# Mutating a nanobody against PqqD

The target was coenzyme PQQ synthesis protein D (PqqD) from Paenibacillaceae, a small peptide chaperone in pyrroloquinoline quinone biosynthesis. The binder was a nanobody of 119 residues.

Target sequence: MSNINCNSVVSRTPGVVTRKEENRKFIVYNPATDEIHLLQPVAHAILKLCEYSCEVDKLASIASEEIPALGCEEGKMAVWKLLERLEQRKLVTISN

Starting nanobody: QVQLVESGGGLVQAGGSLRLSCAASGYTVSSRVNGWYRQAPGKERELVAGIGSRRGSTYYADSVKGRFTISRDNAKNTVYLQMNSLKPEDTAVYYCAALESNDRFKSYWGQGTQVTVSS

Here is the predicted structure of the unmutated complex.
């Protein structure tokens, strides 16, 4: 597990592609790992926000405002958990 | 023009096996992510198995893990779904699909092949 902190920088892994499925789920293909994942809408929305590199704290603030399901302060912790899961799947890169 | 033609469906008793085939034309099966989907009456279509383009890494829905195997034969330009230990809940129309990279509307689908599993 990565040592993510407020100043960590998150970037979307290059070449990752997505397709919207029925039921609002998203199939995600990572050509670097050749793995296929199925993401819920919130996880996909966060992955899309990672298209541009930014600090984790800033990303969590933007995500809480742009993704209604996340809401307020508790939403920011949900963003951190989702980022850890995306990093485990190598869909994002987090550097300190 | 991309075309996908499924075959191999049919009626089978529970516990039996079937092998579905998806003959592709208009693209090389190793150049795209390919998948098998199924749709039972009154339900939404669901991804059952997928195979990655580069190394052929596989994905399976939890409901079929250990029973279904996706594969491809590049020489025949064909994708397969080997279905073992079939259950009545596997009854559905099975569709082959090819995923286009970064294209929100380009999913190519076959006509579907019916699989019916009797108890």
């Amino acid at each position: 597990m990565s040592n993510i902190n407020c100043n960590s920088v998150v970037s979307r892994t290059p070449g990752v592609v997505t397709r919207k499925e029925e039921n609002r789920k998203f199939i995600v293909y990572n050509p670097a790992t050749d793995e296929i994942h199925l993401l819920q809408p919130v996880a996909h929305a966060i992955l899309k926000l990672c298209e541009y590199s930014c600090e984790v704290d800033k990303l969590a603030s933007i995500a809480s405002e742009e993704i209604p399901a996340l809401g307020c302060e508790e939403g920011k912790m949900a963003v951190w958990k989702l980022l850890e899961r995306l990093e485990q799947r190598k869909l994002v890169t987090i550097s300190n | 023009q991309v075309q996908l033609v499924e075959s191999g469906g049919g009626l089978v008793q529970a516990g039996g096996s079937l092998r579905l085939s998806c003959a592709a034309s208009g693209y090389t099966v190793s150049s795209r992510v390919n998948g098998w989907y199924r749709q039972a009456p009154g339900k939404e279509r669901e991804l059952v198995a997928g195979i990655g383009s580069r190394r052929g890494s596989t994905y399976y829905a939890d409901s079929v893990k250990g029973r279904f195997t996706i594969s491809r034969d590049n020489a025949k330009n064909t994708v397969y779904l080997q279905m073992n230990s079939l259950k009545p809940e596997d009854t559905a129309v099975y569709y082959c699909a090819a995923l286009e990279s970064n294209d929100r509307f380009k999913s190519y689908w076959g006509q579907g092949t019916q699989v019916t599993v009797s108890s």

The site on PqqD comprised strand residues Val17 to Glu21, Ile27, Tyr29, Asp34 to Ile36 and Leu38, along with loop residues Glu22, Asn23 and Pro31 to Thr33. Numbering runs sequentially along each chain and follows no antibody scheme.

All structures and outcomes here were predicted by computation, and none came from an experiment. Each design was made from the best one so far, called the baseline, and compared with it.

## The CDR3 and CDR2 loops

The CDR3 mutation p.Lys106Glu was evaluated for its effect on binding, and the prediction was unfavorable. Neither the starting nanobody nor this variant could be placed reliably on PqqD, so no contact could account for the cost of reversing the charge.

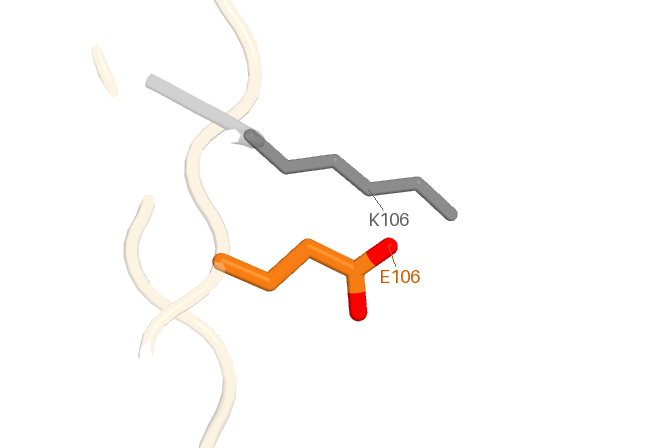
The p.Lys106Glu site, with the old side chain in gray and the new one in orange; target residues, blue in other close-ups, are too distant to be drawn. Dashes in these pictures mark polar contacts in a single prediction; the discussion ignores those that don't recur across predictions.

Engineered into the baseline, p.Asn102Asp loosened predicted binding. This CDR3 mutation exchanged an amide for a carboxylate of similar size, but the complex was uncertain both before and after, leaving the result unexplained.

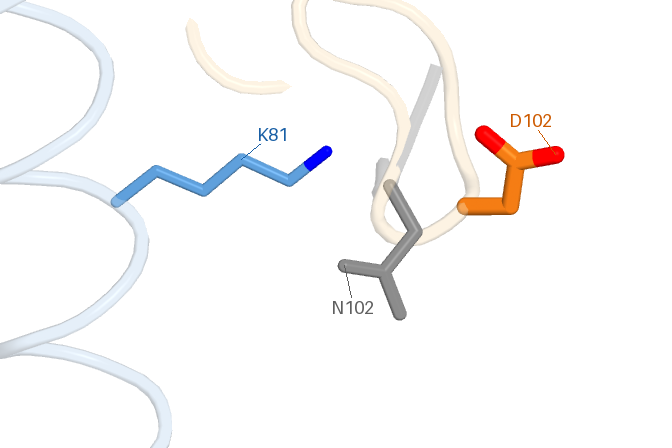
Close-up of p.Asn102Asp with target Lys81, the old binder superposed on the new pose.

With p.Ser57Asp in CDR2 and p.Ser107Met in CDR3 applied together, binding was expected to be reduced. Again no dependable binding mode emerged, and neither mutation could be singled out. The starting sequence remained the baseline.

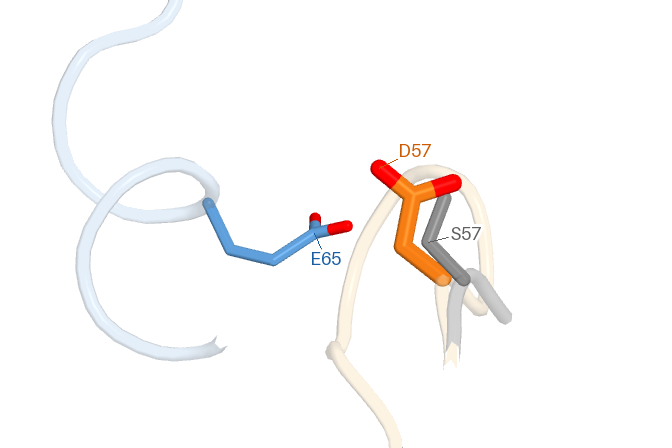
Close-up of p.Ser57Asp with target Glu65, the old binder superposed on the new pose.

In the model, p.Ser53Ile rendered the nanobody stickier toward PqqD. Where serine had given no trustworthy complex, Ile53 in CDR2 lay against target Tyr29 and made a backbone hydrogen bond to target Asp34. A branched hydrocarbon suits an aromatic neighbor, and that contact plausibly helped seat the loop where its main chain could bond. This design became the baseline.

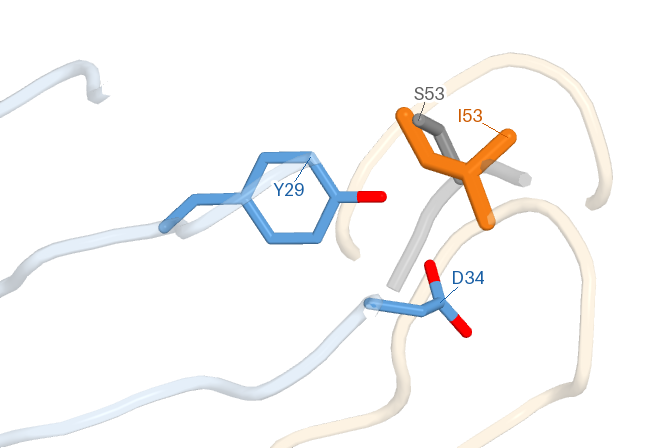
The p.Ser53Ile mutation beside target Tyr29 and Asp34.

## CDR2 near target Tyr29 and Asp34

In the variant combining p.Gly52Val and p.Ile53Phe, the computed interaction was greatly weakened. Binder Gly52 had only grazed target Tyr29, Asp34 and Ile36, while Ile53 had rested on Tyr29 and bonded to Asp34. With both enlarged, the nanobody no longer had a well-defined position. Crowding seemed likely, although this design could not show which mutation was responsible.

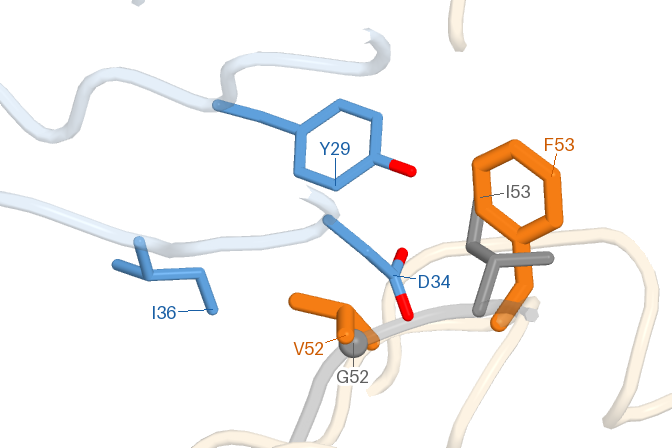
The p.Gly52Val and p.Ile53Phe mutations with target Tyr29, Asp34 and Ile36.

Against the baseline, p.Gly52Met alone lost heavily on predicted affinity. The complex became uncertain even with Ile53 retained, so replacing the glycine was enough to do the damage. Glycine probably let CDR2 approach the target with no room for a bulky side chain, a reading that also fitted the valine design. Whether phenylalanine could serve at position 53 stayed open.

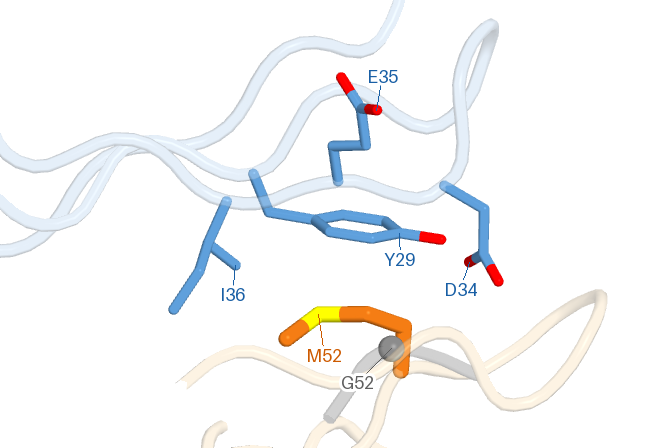
The p.Gly52Met mutation with target Tyr29, Asp34, Glu35 and Ile36.

## CDR3 near target Val17 and Arg19

When p.Ser101Asp was evaluated, the computed verdict was strongly unfavorable. Binder Ser101 had made only glancing contact with target Val17, yet aspartate left no reliable complex. A carboxylate may have been costly beside a nonpolar side chain, though so slight a contact hardly explained so large an effect.

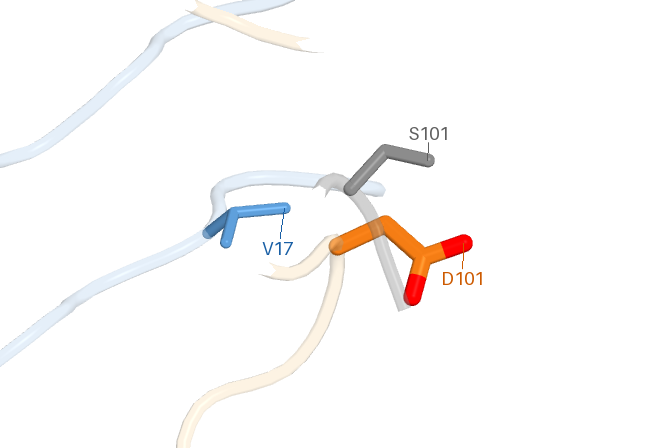
The p.Ser101Asp mutation beside target Val17.

Introduced into the baseline, p.Arg104Val loosened modelled binding severely. Binder Arg104 had merely brushed target Arg19, and removing a positive charge near another might have looked helpful, but the variant could not be docked with confidence. The contacts offered no explanation; perhaps a β-branched residue disfavored the shape of CDR3.

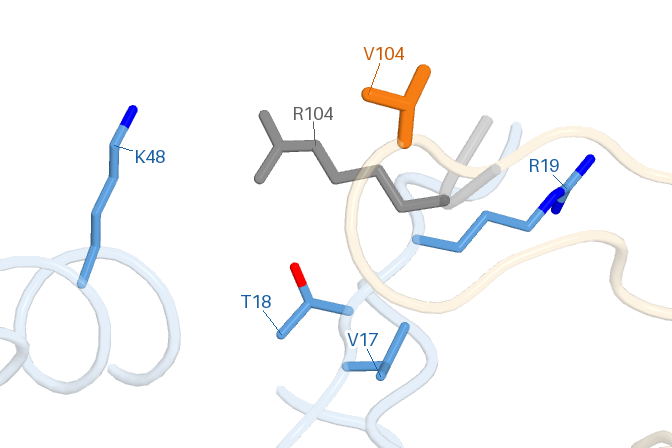
The p.Arg104Val mutation with target Val17, Thr18, Arg19 and Lys48.

## CDR1 and CDR2 along target Tyr29 to Ile36

With p.Val33Ser and p.Arg55His applied, predicted binding was sharply reduced. Val33 in CDR1 had nestled against target Tyr29 and Ile36, and Arg55 in CDR2 had made a backbone hydrogen bond to target Asp34. The double mutant had no dependable placement. Putting a small polar residue on a hydrophobic patch was a plausible cause, but the histidine could also have contributed.

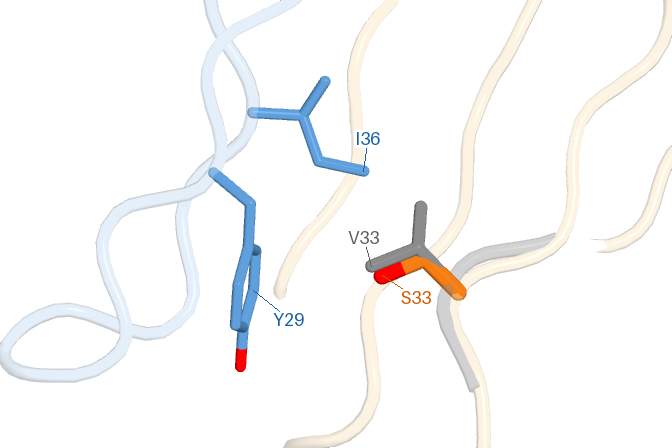
Close-up of p.Val33Ser with target Tyr29 and Ile36, the variant superposed on the earlier pose.

By prediction, p.Val33Pro made the nanobody about as sticky as before. Pro33 kept the contact with target Tyr29 but gave up Ile36. Elsewhere, binder Tyr37 came to rest on target Ile27, while binder Leu99 left target Arg19. These changes may have balanced, suggesting that position 33 could accept another compact nonpolar residue. The baseline kept valine.

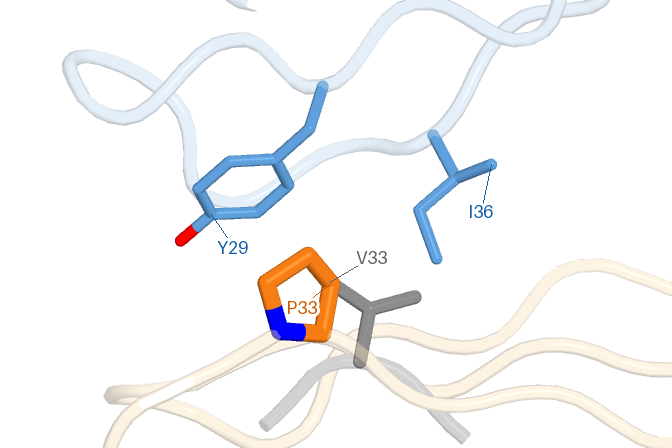
The p.Val33Pro mutation with target Tyr29 and Ile36.

In the p.Ser57Ala variant, the modelled interaction was essentially preserved. Binder Ser57 had both leaned on target Asp34 and made a backbone hydrogen bond to it. Alanine retained only the bond, while framework Arg45 gained a backbone hydrogen bond to target Glu22. The serine hydroxyl therefore seemed dispensable, but alanine offered no advantage and was not carried forward.

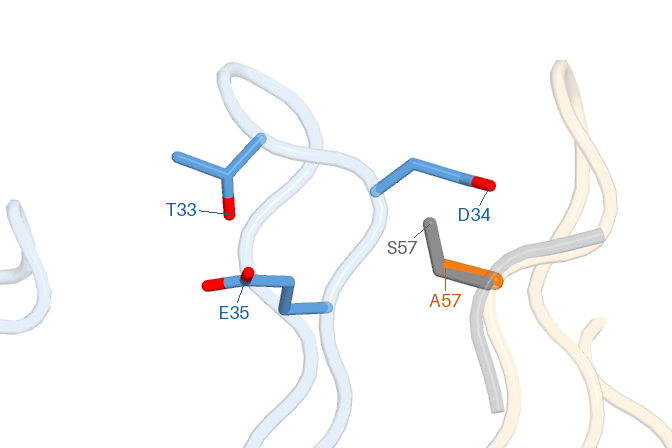
The p.Ser57Ala mutation with target Thr33, Asp34 and Glu35.

Against the baseline, p.Gly50Asp lost on computed affinity. Gly50 in CDR2 had been just within reach of target Ile36, and with aspartate the binding mode became uncertain. Added bulk and a charge next to a hydrophobic side chain were both reasonable suspects.

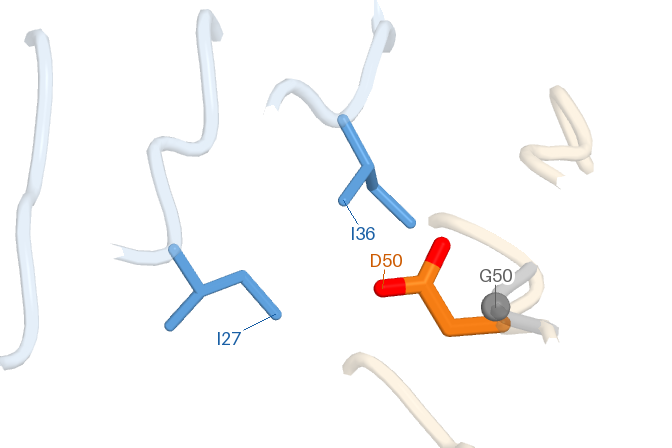
Close-up of p.Gly50Asp with target Ile27 and Ile36, the variant superposed on the earlier pose.

The mutation p.Ser57Arg was assessed for its effect on binding, and the prediction was favorable. Arg57 retained both the backbone hydrogen bond and the packing that serine had made with target Asp34, and added a salt bridge to target Glu35. A long, positive side chain suited this acidic stretch. Since alanine had changed little, the gain probably came from what arginine added and not from removing serine. Arg57 joined Ile53 in the baseline.

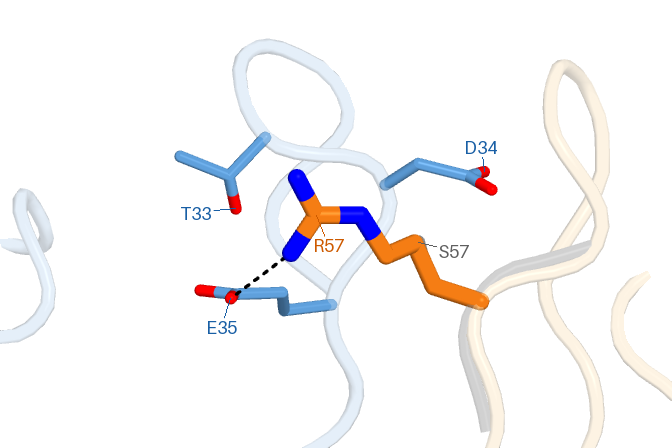
The p.Ser57Arg mutation with target Thr33, Asp34 and Glu35.

## The CDRs around target Arg19 and Tyr29

Engineered into that baseline together, p.Arg32Trp and p.Ser107Arg greatly tightened predicted binding. Position 32 in CDR1 made no persistent contact with PqqD as either residue. In CDR3, Ser107 had hydrogen-bonded to target Arg19, whereas Arg107 lay along Arg19, bonded to the backbone of target Lys20 and formed a salt bridge with target Glu21.

Nearby contacts changed too. Binder Arg104 and Phe105 gained backbone hydrogen bonds to target Arg19, and Phe105 also reached target Tyr29, while binder Tyr37 lost its hydrogen bond to Arg19. The pattern suggested that Arg107 helped fasten CDR3 along the target strand, but neither mutation was tried alone, and Trp32 might have shaped the loops indirectly. Both were carried forward.

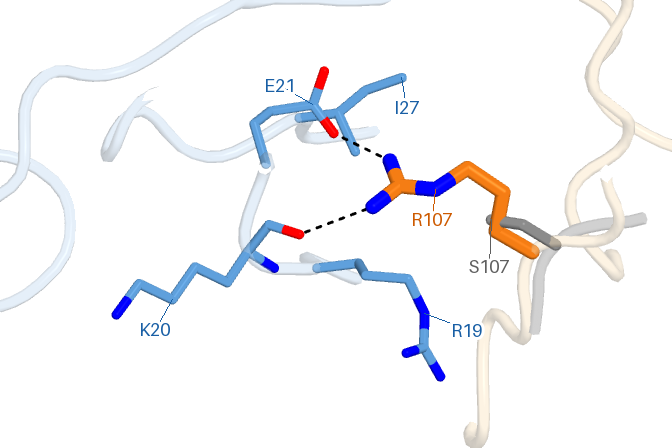
The p.Ser107Arg mutation with target Arg19, Lys20, Glu21 and Ile27.

With p.Ile53Glu applied, binding was expected to fall steeply. The isoleucine had still been resting on target Tyr29 and making its backbone bond to target Asp34; glutamate left no reliable complex. It presumably sacrificed nonpolar contact while bringing a negative charge near the aspartate. Together with the original serine, this argued for a hydrophobic residue at position 53, even after the gains elsewhere.

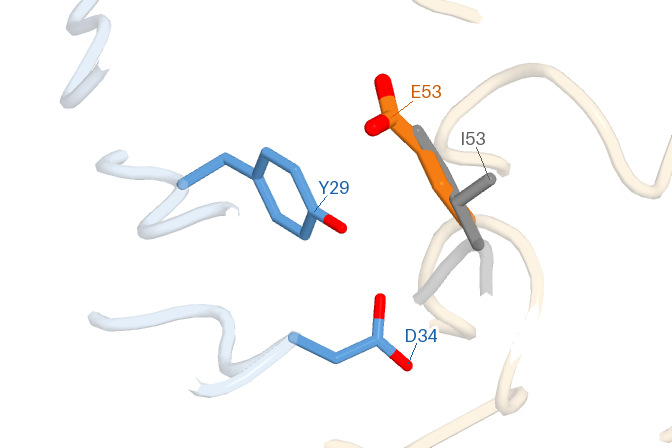
Close-up of p.Ile53Glu with target Tyr29 and Asp34, the variant superposed on the earlier pose.

As modelled, p.Phe105Thr rendered the nanobody less sticky toward PqqD. The CDR3 phenylalanine had spread across target Val17, Thr18, Arg19, Ile27 and Tyr29, and threonine kept only the backbone hydrogen bond to Arg19. Binder Leu99 shifted from target Ile27 to Arg19, and the charge of binder Arg107 came close to the like charge of Arg19. The main-chain bond apparently could not make up for the surface that the ring had covered.

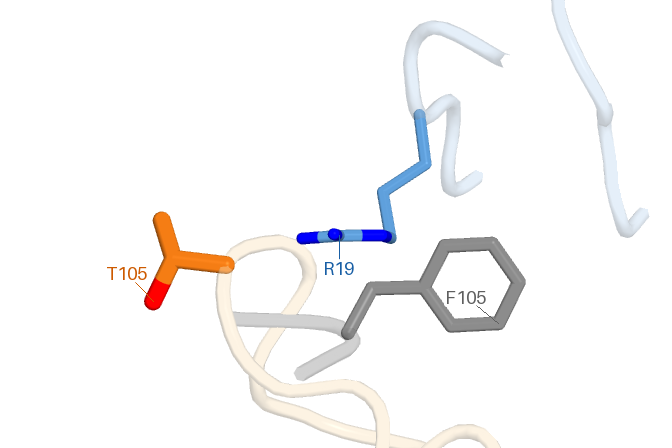
Close-up of p.Phe105Thr with target Arg19, the old binder superposed on the new pose.

## The whole interface

The best design carried p.Arg32Trp, p.Ser53Ile, p.Ser57Arg and p.Ser107Arg. It was predicted to bind far better than the starting nanobody, and its interface was modelled with confidence.

Final nanobody: QVQLVESGGGLVQAGGSLRLSCAASGYTVSSWVNGWYRQAPGKERELVAGIGIRRGRTYYADSVKGRFTISRDNAKNTVYLQMNSLKPEDTAVYYCAALESNDRFKRYWGQGTQVTVSS

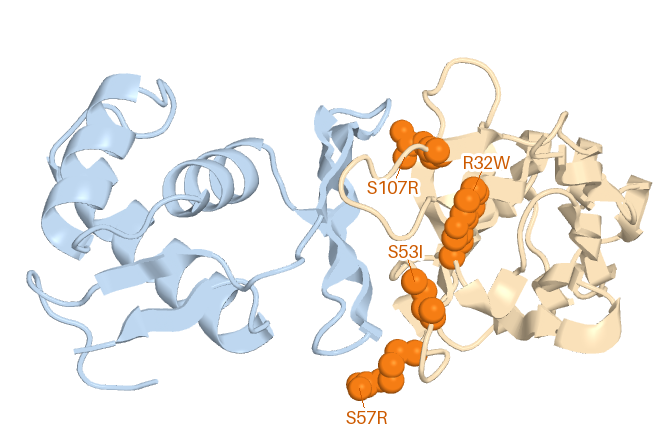
The final complex, with PqqD in pale blue, the nanobody in pale orange and the side chains that differ from the start as orange spheres.

CDR2 held target Asp34 through backbone hydrogen bonds from Ile53 to Arg57, with Arg54 also bonding to the main chain of target Pro31 and Ala32, and Tyr59 covering target Ile36 and Leu38. The framework took part as well: binder Leu47 met target Ile27 and Leu38, Tyr37 hydrogen-bonded to target Glu21, Glu44 lay against target Glu22 and Asn23, and Arg45 formed a salt bridge with Glu22. Neither these framework residues nor Tyr59 were mutated, so their preferences went untested.

Against this face of PqqD, the predictions favored nonpolar side chains around target Tyr29: isoleucine at binder position 53, a broad aromatic ring at 105, and a compact valine or proline at 33. On either side they favored arginines that could reach the target's acids, at 57 for Glu35 and at 107 for Glu21, the latter tested only alongside Trp32. They also favored keeping binder Gly50, Gly52, Ser101 and Arg104, since light contact did not mean that a position was free to change. They disfavored bulk at 52, a small polar residue at 105, and acidic side chains at 50, 53 and 101.